User: The target is a DUF7344 domain-containing protein from Halobacteria.

Target sequence: MSDEDTVEKHLSIIHHALRAARRRRVIQLMAERENKAISVRFLASQITAWEHDLPVEQATGEPYRNAYNALSQTHLPTLTDAGIIIYDSQRQVVSPGKNLQLAVLLVATNRPTVDILYEPDAQDEDESTESVNG

Starting minibinder: SDLRRMLRYLARKAPRAAARQVRRGASVEELKAEVDLDAGVQMFLGELSDEVMDAFRERLKRAGASDDTLRRLMDYYRENYGQ

Backbone model:
């Protein structure tokens, strides 16, 4: 497998992780907290408040439990697989992964990596053809 | 590292993605997102320079960007990332 194929595979995994609004919100919350470890309870409360347009003090009950369960069972594992976070499931704490800063950039620019990966290089290689003076 | 390799890949692809948007008729405001990606990746790599900015400009010029579009985008690029 070539280095480019490996890079494209890793970027595809990151793009997949960025497709869910809840996962993008986790990334934004991590960036706002300057790479500090964040509890899953805090993330669930913030996501519940954000989704329901509530003060965080009112982000409780069934909507909170739903967000917490989705984070622990689906979203945090998906972000972990992409190297974006480190999820300590025993302590229920999330810390920055090696790819968090790249994920923050991609979310901030609203540019999923899939658009870049799916466009053929041949359309974009006109420059190299012109430089050869074909 | 894997991260550095991904950043170098994106550094190669970002100007090409911007050129595609020029060919599709993207507005100056839409093209600012392409500038942010190119600059952000180059800053991550520690490689942002006048030469990088000029190469970005030249690729968009070849893709058909008007002189007015290029002037406005490069003013944005320099104001937000340059010196």
């Amino acid at each position: 497998m070539s280095d480019e194929d490996t890079v494209e595979k890793h970027l595809s995994i990151i793009h997949h992780a960025l497709r869910a609004a809840r996962r993008r919100r986790v990334i934004q919350l991590m960036a706002e907290r300057e790479n500090k470890a964040i509890s899953v309870r805090f993330l669930a409360s913030q996501i519940t408040a954000w989704e329901h347009d509530l003060p965080v003090e009112q982000a409780t009950g069934e909507p909170y439990r739903n967000a917490y369960n989705a984070l622990s069972q689906t979203h945090l594992p998906t972000l972990t697989d992409a190297g974006i976070i480190i999820y300590d499931s025993q302590r229920q704490v999330v810390s920055p992964g090696k790819n968090l800063q790249l994920a923050v950039l991609l979310v901030a620019t609203n540019r999923p990596t899939v658009d870049i990966l799916y466009e053929p290089d041949a359309q974009d290689e006109d420059e190299s053809t012109e430089s050869v003076n074909g | 590292s894997d991260l550095r390799r991904m950043l170098r890949y994106l550094a190669r692809k970002a100007p090409r993605a911007a050129a595609r948007q020029v060919r599709r008729g993207a507005s100056v405001e839409e093209l600012k997102a392409e500038v942010d990606l190119d600059a952000g990746v180059q800053m991550f790599l520690g490689e942002l320079s006048d030469e990088v900015m000029d190469a970005f400009r030249e690729r968009l010029k070849r893709a058909g960007a008007s002189d007015d579009t290029l002037r406005r985008l490069m003013d944005y690029y320099r104001e937000n990332y340059g010196q």

Model: Every structure and change in binding described here is predicted, not measured.

User: Will the target be bound less tightly after E34->Y?

Model: No, far more tightly, by prediction. On the binder's second helix, E34 forms a salt bridge with target R111. Tyrosine instead rests against target P112 and D115 and hydrogen-bonds to D115, while binder Y9, A33 and L37 gain contacts. A ring with a hydroxyl seems well suited to a proline beside a carboxylate. This becomes the working design.

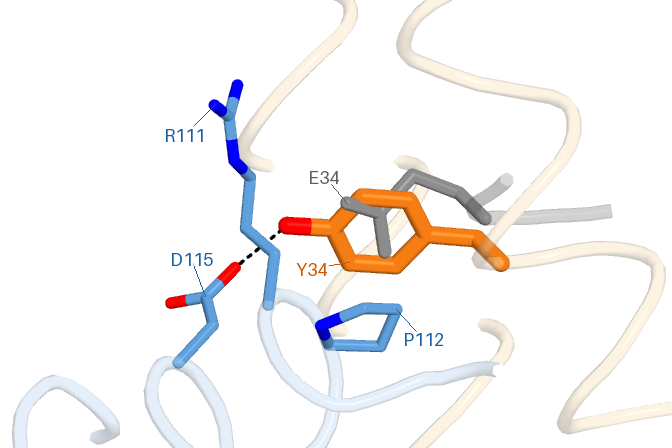
E34->Y near target R111, P112 and D115, with the old side chain gray, the new one orange and target residues blue. These views use one predicted model apiece and draw its polar contacts as dashes; a bond that most other predictions lack is treated as absent in the text.

User: How would A33->E change the interaction with the target?

Model: It would be expected to strengthen it. Both side chains touch target P112, so the local contact doesn't explain the gain. It may come from the first helix, where binder L10 meets target I116, and binder K13 and R20 pair with target D121. The mutation is kept.

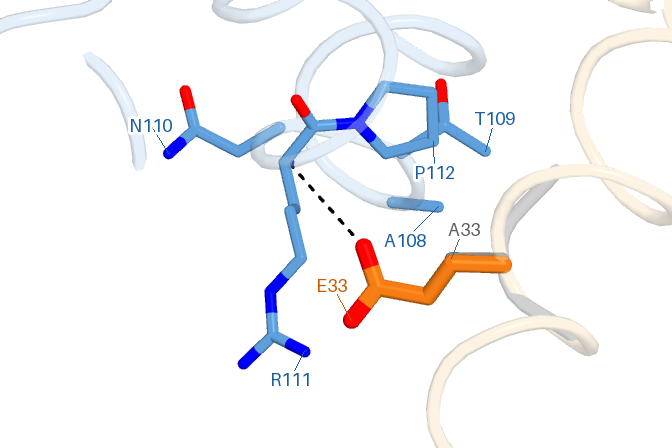
A33->E beside target residues A108 through P112.

User: What's the verdict on E30->I + L37->H?

Model: Unfavourable, with weaker predicted binding. On the second helix, I30 touches target R111 but cannot keep E30's salt bridge. H37 retains target T109 and P112 and trades L105 for I116. Either the lost charge or a polar ring in a greasy patch could be responsible. Neither mutation is kept.

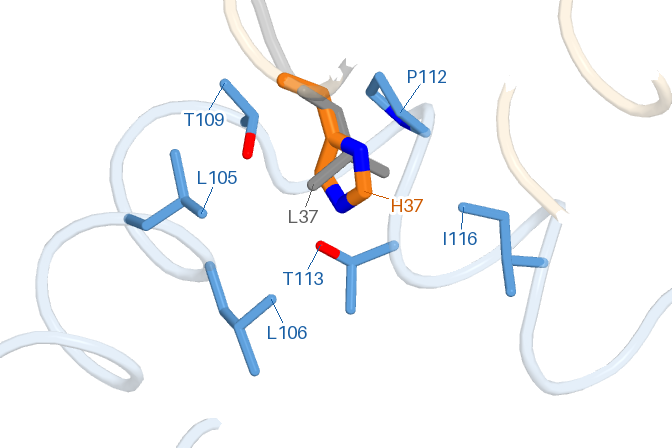
L37->H among target L105, T109, P112 and I116.

User: With R5->E + R16->G, does the binder become less sticky toward the target?

Model: Yes, far less sticky in the model, and the pose shifts. On the first helix, R5 lies against target V7, which E5 only grazes, and G16 loses R16's faint contact with target D124. Glutamate may be repelled by this acidic target, and glycine may loosen the helix, but the trial cannot separate them. Both are dropped.

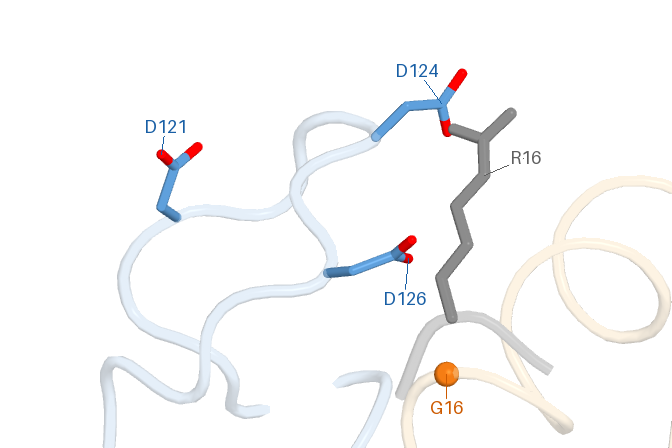
R16->G with target D121, D124 and D126.

User: What happens to affinity when D2->M + F44->L is introduced?

Model: Predicted affinity rises. At the start of the first helix, M2 keeps D2's contact with target H10 and adds V7, a natural partner for a nonpolar chain. On the second helix, L44 keeps target Q101 but gives up L102. Binder A17 also reaches target I116, and binder R20 pairs with target D115. Both mutations join the working design, with neither credited alone.

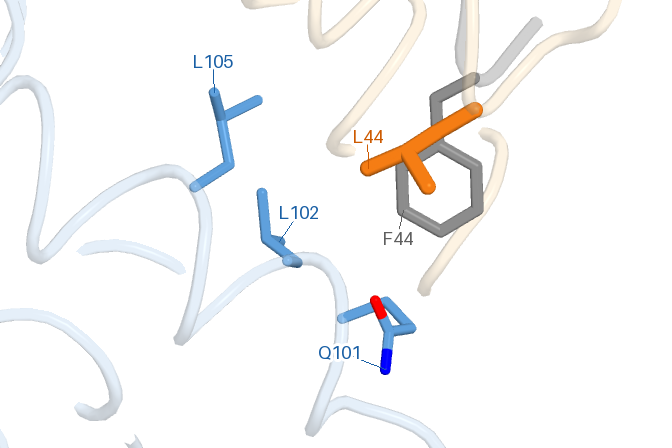
F44->L beside target Q101, L102 and L105.

User: Will the target be bound less tightly after R24->E?

Model: No, about equally tightly, as modelled. This first-helix position loses its salt bridge to target E119, while binder R5 gains a hydrogen bond to the backbone of target D3. The bridge appears dispensable, but with no improvement, R24 stays.

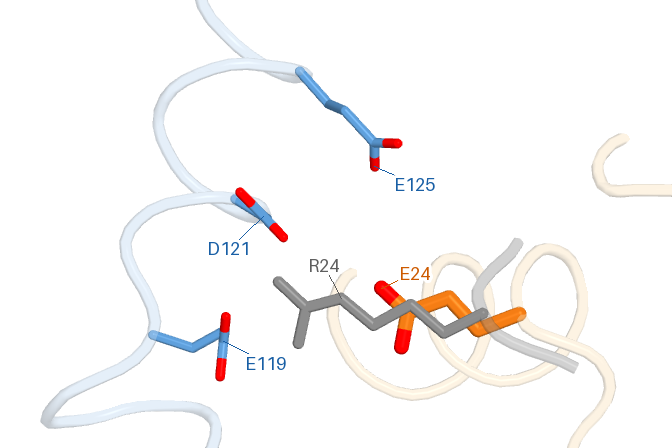
R24->E with target E119, D121 and E125.

User: How would R20->L + Y34->V change the interaction?

Model: It is predicted to weaken it greatly. L20 touches target E119 in place of R20's salt bridge to D115. V34 keeps target P112 but loses the hydrogen bond to D115. Binder M6, Y9 and L10 also lose packing. Removing both links to that aspartate may unsettle the wider interface. The pair is rejected.

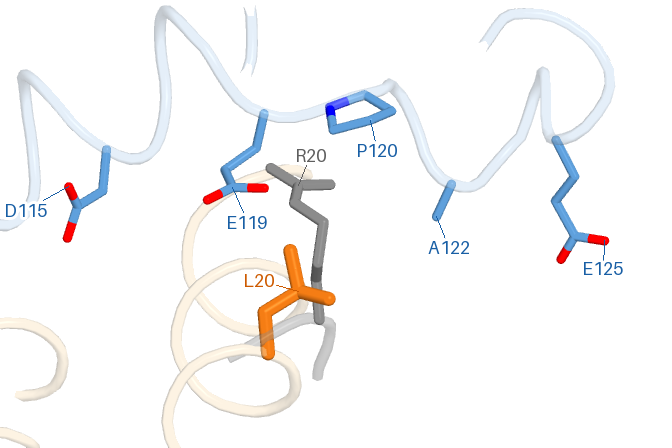
R20->L near target D115, E119 and P120.

User: What's the verdict on Y34->L + V41->Y?

Model: Unfavourable: computed binding weakens. L34 touches target T113 instead of P112 and D115. Further along the second helix, V41 hardly reaches target L105, whereas Y41 lies against L102, L105 and L117. The pose shifts, and binder M6 loses target V7 and L102. The new packing apparently cannot offset the losses, so the working design stands.

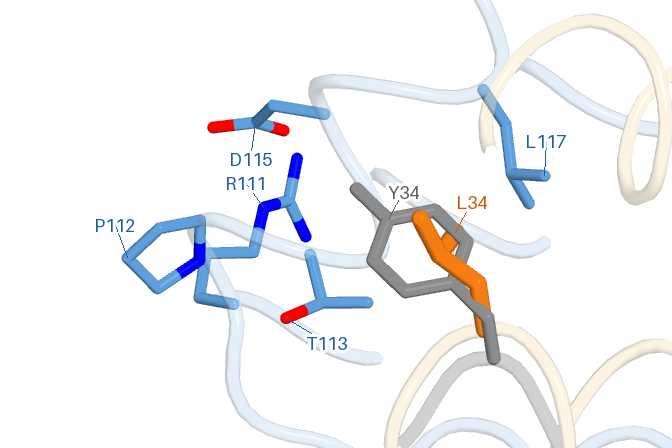
Y34->L near target P112, T113 and D115.

User: Does R23->I + R62->M make the binder less sticky?

Model: Yes, far less by prediction, and no reliable bound arrangement emerges. Beforehand, R23 on the first helix has no lasting target contact, and R62 on the third only brushes target E130, so contacts don't explain it. Both arginines stay.

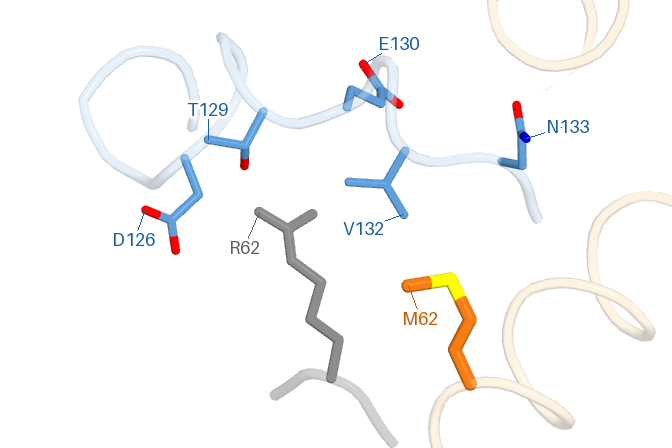
R62->M, laid onto the earlier design's pose, near target T129, E130 and V132.

User: What happens to affinity with R23->F?

Model: Computed affinity falls sharply, and again the binder cannot be placed with confidence. Changing this position alone is enough, although R23 has no steady partner on the target. Perhaps a hydrophobic group here disturbs the binder's fold or charge balance. It is discarded.

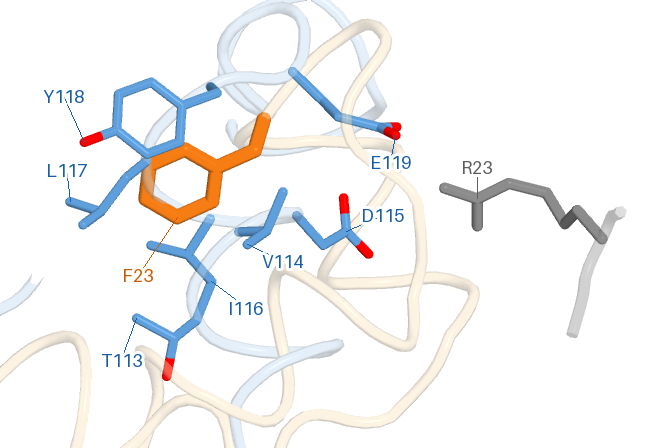
R23->F, laid onto the earlier design's pose, with target T113 through E119.

User: Will the target be bound less tightly after R20->K?

Model: No, it should be held about as tightly, the prediction says. Lysine touches target A122 rather than pairing with D115, and binder K13 loses its bridge to target D121. Neither bridge looks essential. The working design keeps R20.

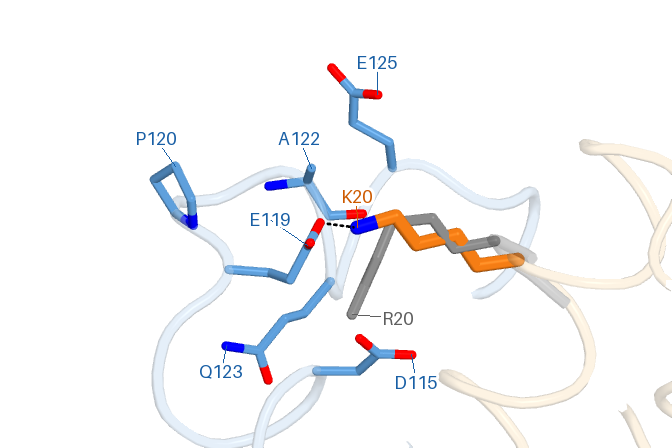
R20->K near target D115, E119 and A122.

User: How would R12->M change the interaction?

Model: It would weaken it greatly, according to the model. On the first helix, R12 forms a salt bridge with target E4. Uncharged methionine cannot, and merely skims target L117 as the pose shifts and binder Y9 leaves target I116. The bridge probably helps hold the helix in register, and R12 stays.

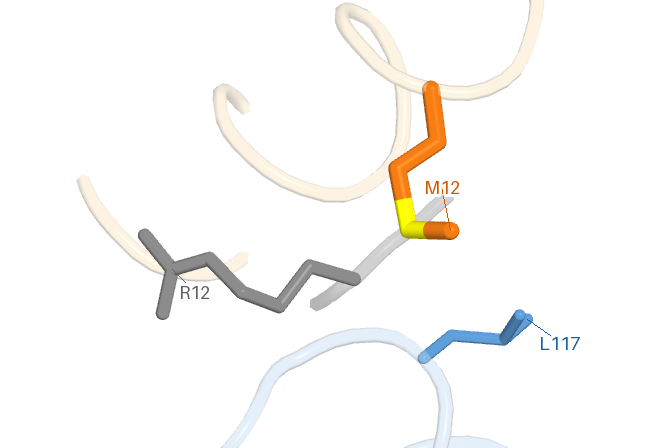
R12->M near target L117, with the old binder laid onto the new pose.

User: What's the verdict on A17->H?

Model: Neutral, with predicted binding about unchanged. On the first helix, A17 touches target I116. Histidine keeps that, adds target D115, D121 and A122, and hydrogen-bonds to D115. The cost of stripping water from polar groups may cancel the extra contacts. A17 is retained.

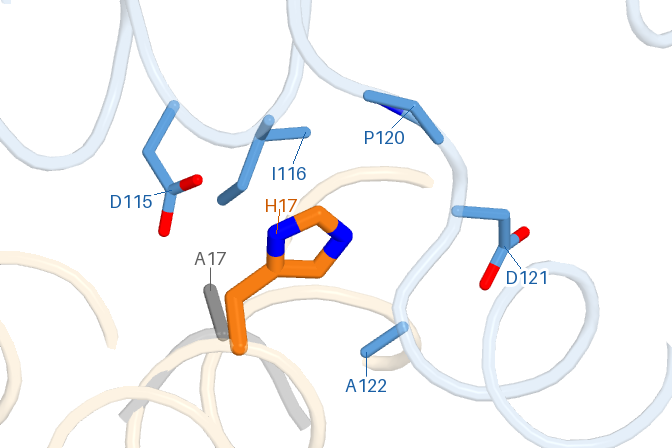
A17->H among target D115, I116, D121 and A122.

User: With R20->H, does the binder become less sticky?

Model: No, about equally sticky in the prediction. Histidine loses the bridge to target D115 and finds no steady replacement. Together with the lysine trial, this points to Y34->V as the likelier cause of the earlier paired loss, though leucine at binder position 20 is untested alone. R20 remains.

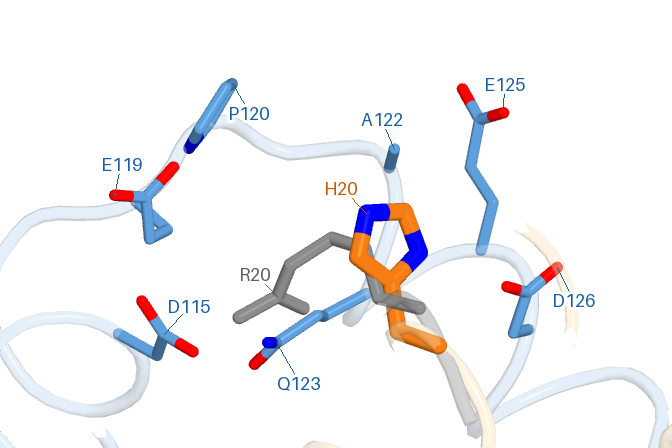
R20->H near target D115, E119 and A122.

User: What happens to affinity when R23->K + R62->H is introduced?

Model: Modelled affinity holds roughly steady. K23, like R23, has no stable target contact, and H62 loses only a glancing one with target E130. Tolerating lysine, unlike the variants with isoleucine or phenylalanine, suggests that binder position 23 prefers a positive or at least polar side chain. Neither mutation is adopted.

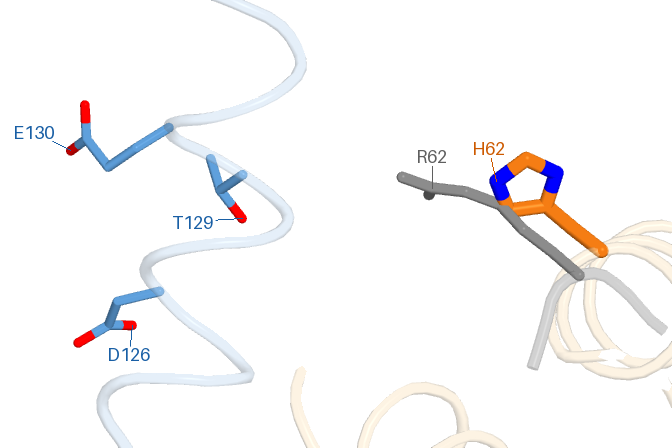
R62->H with target D126, T129 and E130.

User: Will the target be bound less tightly after R16->A?

Model: No, about equally tightly, as computed. Only a marginal contact with target E127 disappears. The arginine seems unnecessary, so the loss with R5->E + R16->G more likely reflects the charge reversal, glycine's flexibility, or both. The working design is unchanged.

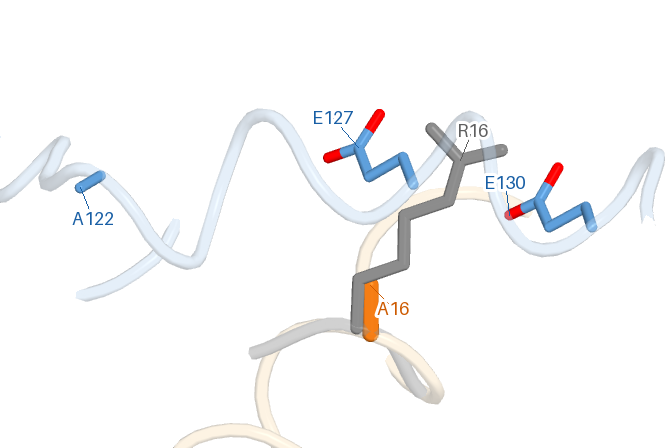
R16->A with target A122, E127 and E130.

User: Which design ranks best overall?

Model: The one carrying D2->M + A33->E + E34->Y + F44->L. It is predicted to bind far better than the start, with a confidently modelled interface.

Its sequence: SMLRRMLRYLARKAPRAAARQVRRGASVEELKEYVDLDAGVQMLLGELSDEVMDAFRERLKRAGASDDTLRRLMDYYRENYGQ

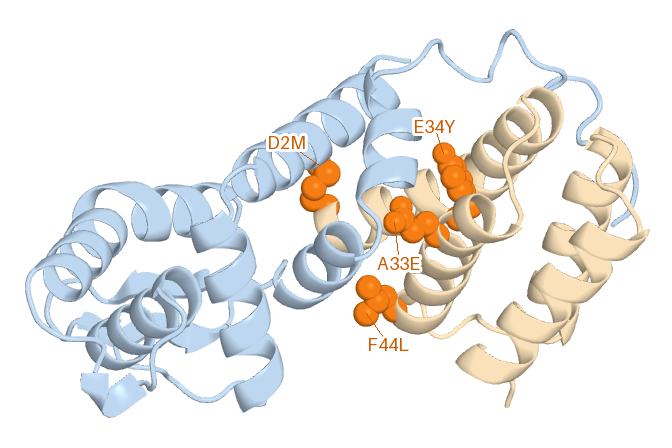
The final complex, with the target pale blue, the binder pale orange and side chains that differ from the start as orange spheres.

User: What does this target want from a binder?

Model: The predictions favour a nonpolar centre flanked by matched charges. On the binder's first helix, M2, L3, M6, Y9 and L10 cover target V7, H10, L11, I14, L102 and I116. Binder Y9 also hydrogen-bonds to target E8, and binder position 12 favours a positive side chain that reaches target E4.

On the second helix, the clearest preference is tyrosine at 34, against target P112 and D115. Glutamate beats alanine at 33. Binder E30 facing target R111 and binder L37 on target L105, T109 and P112 are favoured, though tested only together, as are binder M2 and L44.

Binder positions 16, 17, 20, 24 and 62 each tolerate some change without benefit. The predictions disfavour hydrophobic residues at 23, losing the charge at 12, variants with valine or leucine at 34, and glutamate at 5 combined with glycine at 16.